Mutating a nanobody against a rhodanese domain-containing protein

The target was a rhodanese domain-containing protein from the PVC group.

Target sequence: MIDPSWEVDVPSVMEMKSVRMIDIRTADEVAFAPLAGEHEHIPMDRLLNEPEAIHPDEVTILVCAAGIRSGMATEWFRKQGVDSVYSLIGGQPVWNQIYTMN

Starting nanobody, numbered sequentially along the chain: QVQLVETGGGLVQPGGSLKLSCAASGSLSKYLLVGWYRQAPGKQRELVATMYNDFPFLSEDSVKGRFTISRDNAKNTVYLQMNSLKPEDTAVYYCNAGDGDSEAENYWGQGTQVTVSS

All structures and outcomes here were computed rather than measured, with each change in binding reflecting how a structure prediction model rated that variant's interface.

Step 1 made F57Q and L58F in the nanobody's CDR2, and predicted affinity fell sharply. F57 had rested against target M44, L48, M72 and W76, and L58 against target M72, E75 and W76. The variant could not be placed reliably. A polar glutamine probably suited that greasy patch poorly, though the bulkier residue at 58 may also have mattered. The starting design remained the baseline.

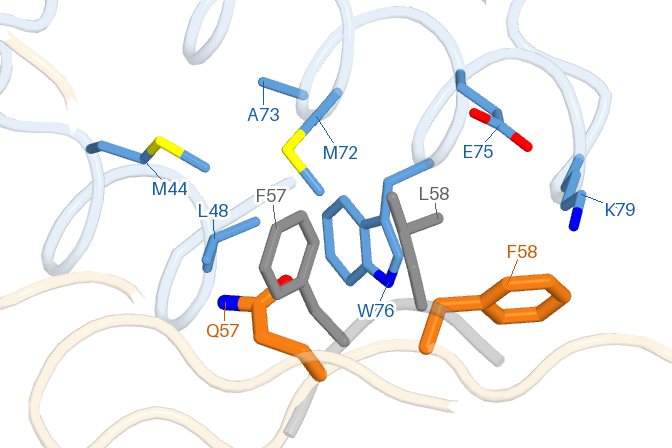
F57Q and L58F on the baseline pose near target M44, L48, M72 and W76, with old side chains gray, new ones orange and target residues blue. Throughout, dashed lines are the polar contacts of just the one model drawn; the discussion ignores those that don't recur across predictions.

Step 2, D99Y in CDR3, was predicted to destabilize the complex. Aspartate and tyrosine both only grazed target R69, but CDR2 lost contacts: F55 with target N49, L58 with target M72, and the backbone hydrogen bond from F57 to target W76. The ring may have acted indirectly, changing how the nanobody sat.

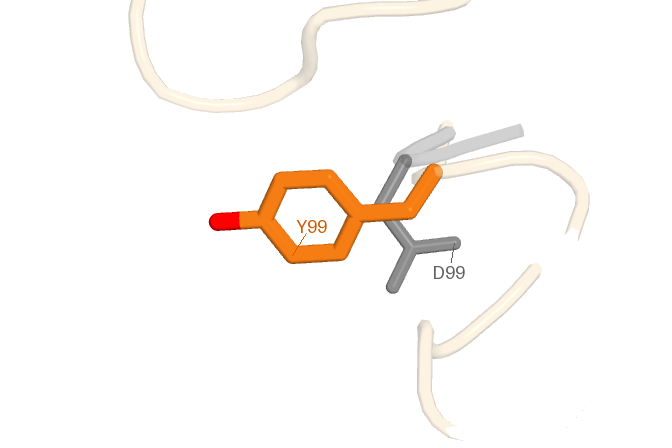
D99Y on the nanobody, with no target residue near enough to draw.

Step 3 paired Y52L in CDR2 with G100V in CDR3, giving a large drop in predicted affinity. Y52 had lain against target M44, D45 and R69, while G100 had brushed target I68 and R69. No dependable binding mode emerged. Leucine may have covered less surface than the ring, or valine may have restricted a loop that needed glycine's flexibility.

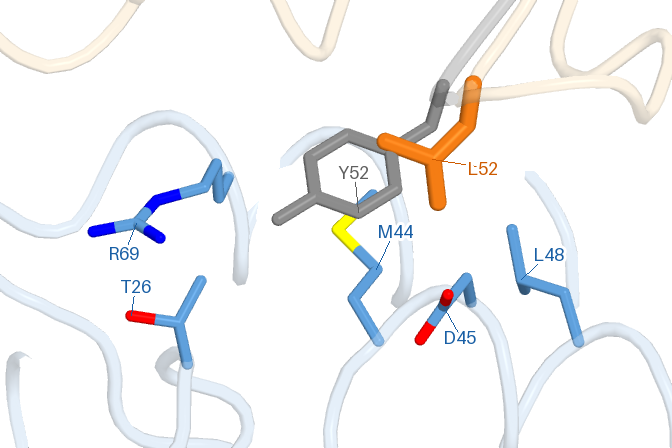
Y52L beside target M44, D45 and R69.

In step 4, the CDR3 mutation D101Y was predicted to destabilize the complex severely. The aspartate had nestled against target C64, A65 and A66, hydrogen bonded to the target backbone from A65 through R69, and formed a salt bridge with R69. The tyrosine variant had no trustworthy pose. Backbone NH groups where a loop enters a helix make a classic anion site, and a large neutral ring presumably could not replace a carboxylate there.

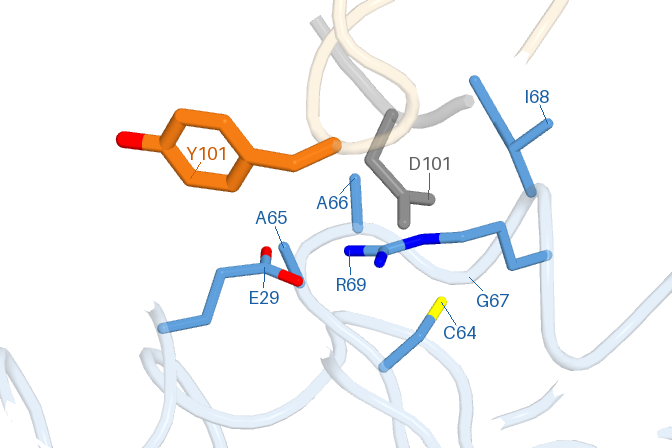
D101Y beside the target stretch from C64 to R69.

Step 5 made F57L and L58Q in CDR2, and predicted affinity rose. L57 kept the contacts with target M44, L48, M72 and W76, though not the backbone hydrogen bond to W76. Q58 only skimmed target M72 and E75, where leucine had packed against both and W76, and nanobody T50 lost contact with M72. A thinner set of contacts did not explain the gain. Leucine may have fitted the patch more comfortably, but neither mutation was tested alone. Both were carried into the new baseline.

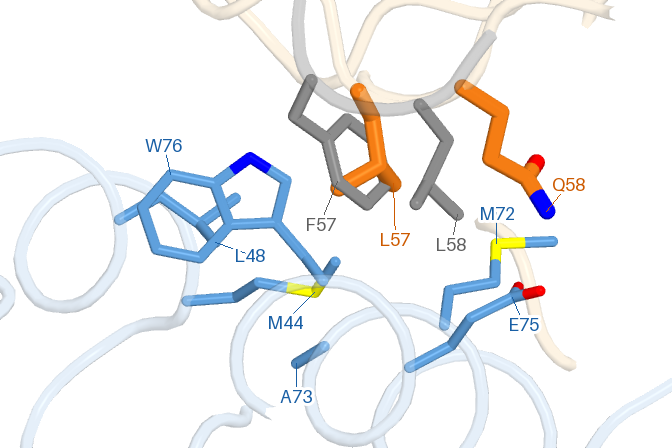
F57L and L58Q with target M44, L48, M72, E75 and W76.

Step 6 lengthened two CDR3 acids with D99E and D101E, which lowered predicted affinity. Position 99 went from a glancing touch to packing and a salt bridge with target R69. E101, however, held no lasting contact, giving up the aspartate's salt bridge and its hydrogen bonds to the target backbone. Pairing a charge with R69 was apparently no substitute for seating a carboxylate in the loop.

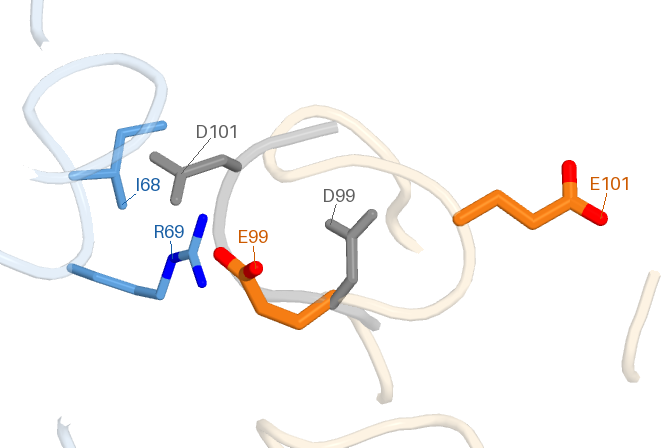
D99E and D101E near target I68 and R69, with the baseline overlaid on the variant's pose.

With Y52I and N53F in CDR2, step 7 sent predicted affinity steeply down. Y52 had covered target M44, D45 and R69, and N53 had hydrogen bonded to D45. The variant's placement was uncertain. Neither new side chain could form a hydrogen bond, so the pair was probably too nonpolar for this charged part of the target.

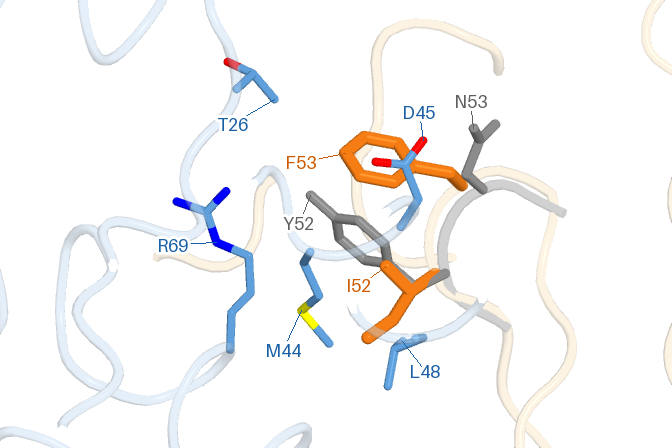
Y52I and N53F on the baseline pose near target M44, D45 and R69.

Step 8 combined L57Y in CDR2 with D101W in CDR3 and was predicted to destabilize the complex greatly. Leucine had occupied the target's hydrophobic patch and aspartate its loop site, and the variant found no convincing pose. Given step 4, a large ring at 101 could have been enough to cause this, so little could be learned about tyrosine at 57.

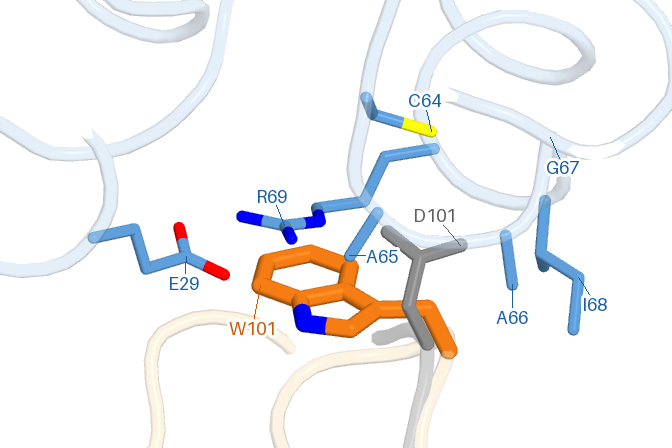
D101W on the baseline pose beside target C64 through R69.

Step 9 tried Y52F and L57M in CDR2, and predicted affinity fell a long way. F52 kept the tyrosine's packing partners and added target L48, while M57 touched the same residues as leucine. Elsewhere, nanobody D101 lost contact with target C64. These small differences did not account for the size of the fall, although the missing hydroxyl and methionine's greater flexibility were both possible contributors.

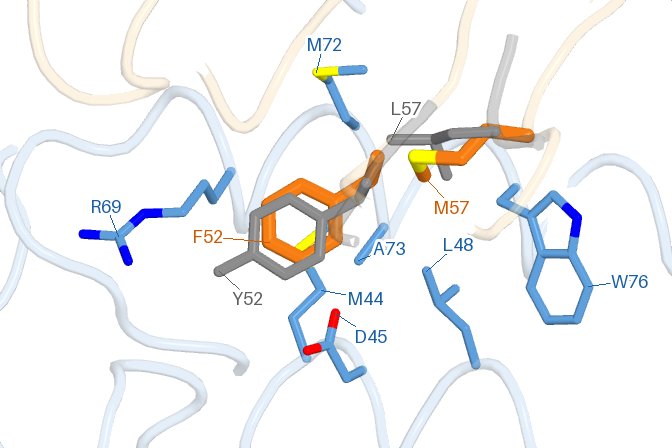
Y52F and L57M among target M44, D45, L48, R69, M72 and W76.

In step 10, L57K in CDR2 and D99N in CDR3 were predicted to destabilize the complex strongly. The model could not settle on a pose. D99 had hardly reached target R69, whereas L57 had sat among target M44, L48, M72 and W76, so the cost of burying a charged lysine seemed the likelier cause.

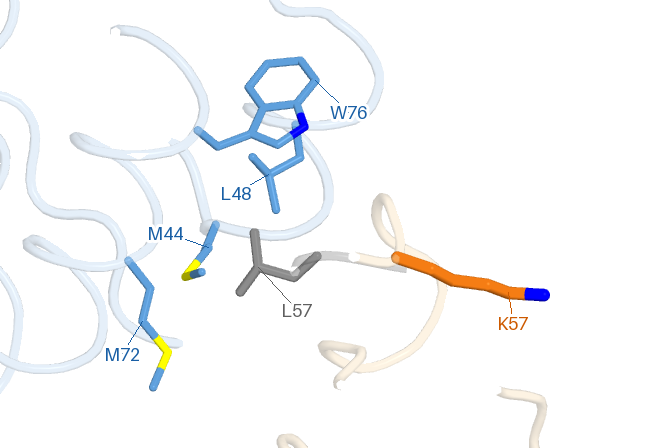
L57K on the baseline pose with target M44, L48, M72 and W76.

Step 11 was the single CDR2 mutation F55K, and predicted affinity dropped heavily. Phenylalanine had leaned on target L48, N49 and W76. Lysine still reached L48 and W76 but no longer N49. A flexible, charged chain was probably a poor replacement for a flat ring against leucine and tryptophan, even though it remained in contact with them.

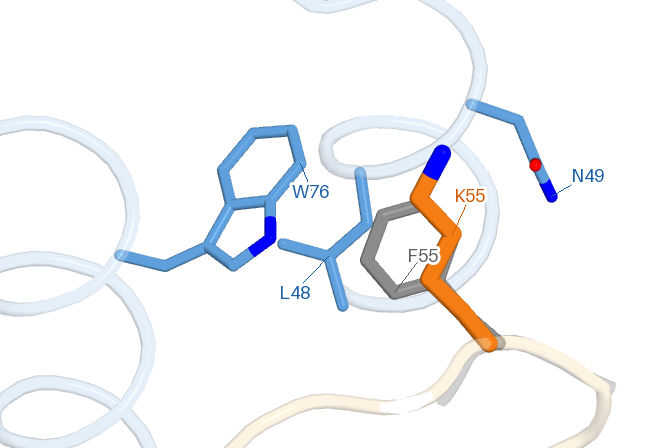
F55K next to target L48, N49 and W76.

Step 12 introduced Y52D in CDR2 and D99E in CDR3, with a large loss of predicted affinity. No reliable pose was available to inspect. Aspartate at 52 removed the ring that had met target M44, D45 and R69, and may have been repelled by D45. That looked more damaging than extending the peripheral acid at 99, but the effects were not separated.

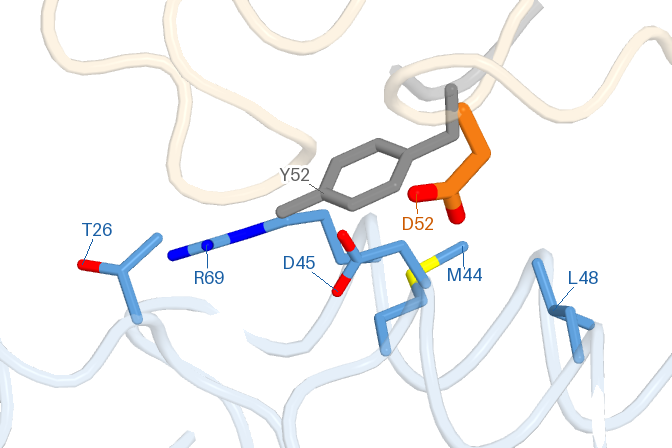
Y52D on the baseline pose near target M44, D45 and R69.

For step 13, the CDR2 mutations F55E and Q58V were predicted to leave the complex far less stable. F55 had contacted target L48, N49 and W76, while Q58 had only just reached target M72 and E75. The variant could not be positioned with confidence. Together with step 11, this suggested that position 55 disfavored either charge, although valine's share was unknown.

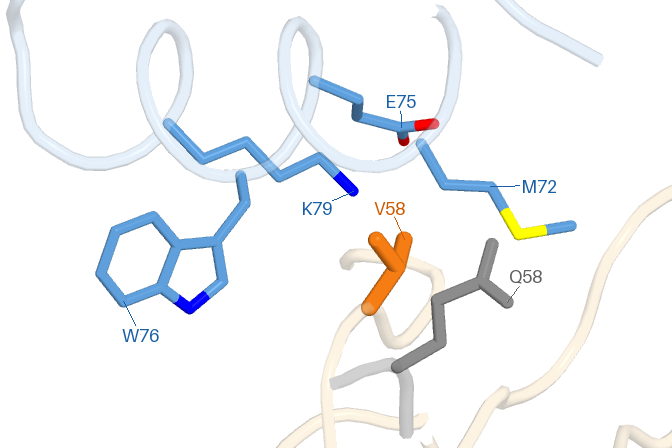
Q58V near target M72, E75, W76 and K79.

Step 14 made L32V in CDR1 and L57M in CDR2, and predicted affinity fell. Position 32 lost its faint contact with target T26, and M57 kept leucine's partners. Nanobody Y52 and Q58 gained packing against target L48 and E75 respectively, and nanobody G100 gained a backbone hydrogen bond to target R69. However, D101 lost its packing against target C64 and A66 and its hydrogen bond to the A66 backbone. Loosening that aspartate may have outweighed the additions.

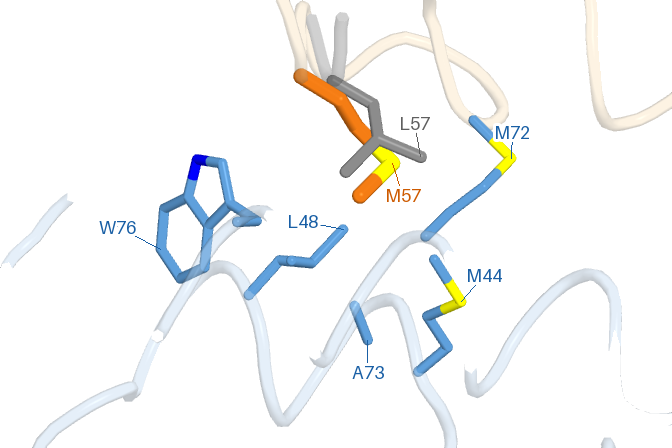
L57M among target M44, L48, M72, A73 and W76.

Step 15 tested L57W alone in CDR2, which was predicted to destabilize the complex badly. Leucine had fitted among target M44, L48, M72 and W76, but tryptophan yielded no credible pose. Since both leucine and phenylalanine had been accommodated there, the patch seemed to have a size limit that the indole exceeded.

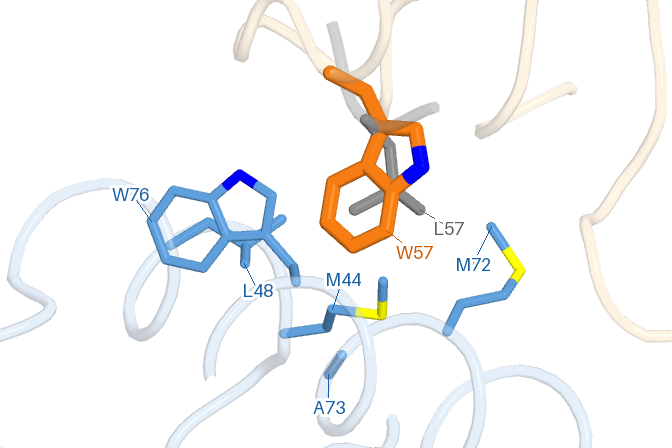
L57W with target M44, L48, M72, A73 and W76.

In step 16, Y52F and L57D in CDR2 brought a steep fall in predicted affinity. The arrangement of the complex became uncertain. Aspartate put a charge where leucine had met the target's hydrophobic patch, probably at a high cost in lost hydration. Removing the hydroxyl at 52, near target D45 and R69, may have added to it.

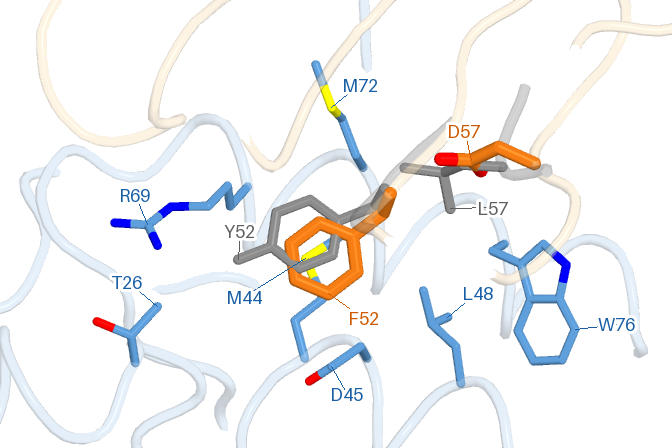
Y52F and L57D on the baseline pose near target M44, D45, L48, R69, M72 and W76.

Step 17 replaced two CDR3 acids through D99W and D101V, and the complex was predicted to be much less stable. The nanobody shifted on the target. W99 lay against target I68 instead of grazing R69, and V101 left the loop site, barely reaching target E29. Nanobody E103 picked up a hydrogen bond to the target A66 backbone and a salt bridge with R69. That supported the idea that the site favored a carboxylate, though the substitute did not make up the loss.

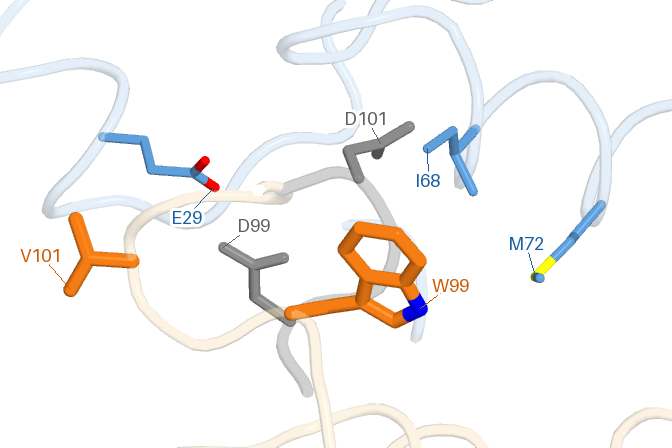
D99W and D101V near target E29, I68 and M72, with the baseline overlaid on the variant's pose.

Step 18 made D54V in CDR2, and predicted affinity fell. Aspartate had made only marginal contact with target N49, and valine made no persistent contact at all. The contacts offered little explanation, though a beta-branched residue might have disturbed the loop between nanobody N53 and F55.

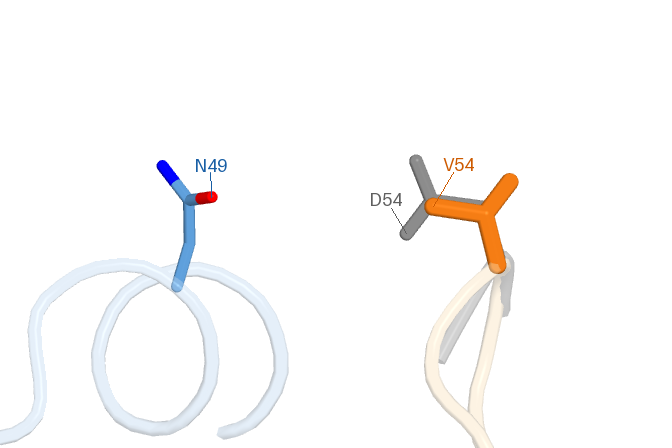
D54V near target N49.

Step 19 made D54F at the same CDR2 position, and predicted affinity rose. Like valine, phenylalanine gave up the light touch on target N49 without finding a steady partner, so direct contacts did not explain the result. Nor could removing the charge be the whole reason, since valine had done that too. An effect on loop shape was possible but unproven. D54F joined the baseline.

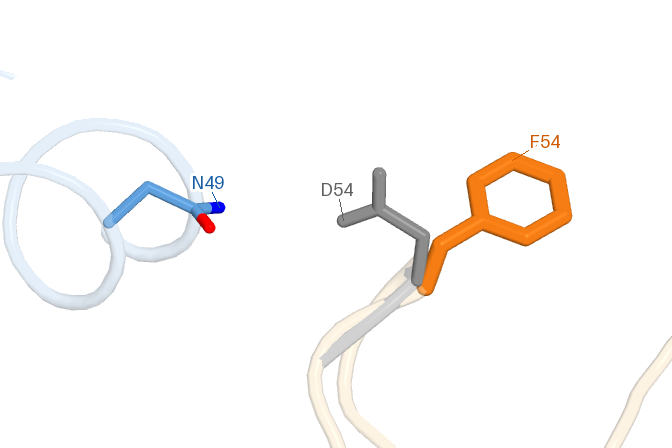
D54F near target N49.

The best design carried D54F, F57L and L58Q. Its interface was modelled with confidence, and its predicted affinity was far above that of the starting nanobody.

Final sequence: QVQLVETGGGLVQPGGSLKLSCAASGSLSKYLLVGWYRQAPGKQRELVATMYNFFPLQSEDSVKGRFTISRDNAKNTVYLQMNSLKPEDTAVYYCNAGDGDSEAENYWGQGTQVTVSS

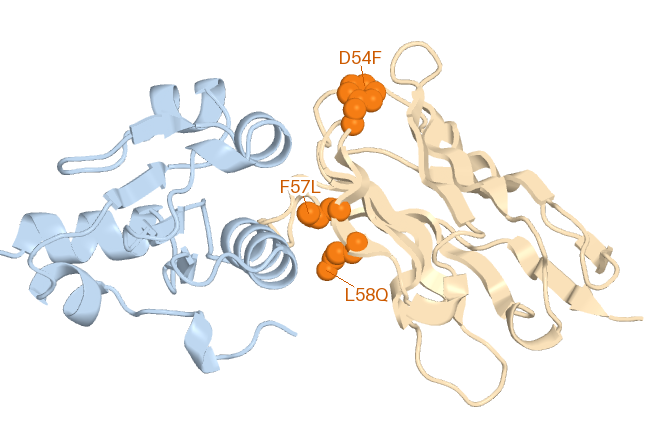
The whole final complex, with the target pale blue, the nanobody pale orange and the side chains from D54F, F57L and L58Q as orange spheres.

Against this target, the predictions favored a short acid at nanobody position 101. In the final design, that aspartate hydrogen bonded to the target backbone from A66 through R69 and formed a salt bridge with R69. Every variant that replaced it lost predicted affinity, even the one with glutamate, though only tyrosine was tested alone.

They also favored hydrophobic side chains of the right size over target M44, L48, M72 and W76: phenylalanine at nanobody position 55 and leucine at 57, with nanobody L33 also resting on M72. Beside that patch, the preferred design kept Y52, which in the final model both packed against and hydrogen bonded to target R69, and N53, which hydrogen bonded to target D45. Phenylalanine at 54 helped for unclear reasons, and glutamine at 58 was favored only as part of a pair with L57.

The predictions argued against charge at nanobody positions 55 and 57, tryptophan at 57, valine at 54 and bulky rings at 99 or 101. Variants that replaced Y52 also fared poorly, always alongside another mutation. Extra contacts elsewhere never raised predicted affinity when D101 was displaced from the target loop.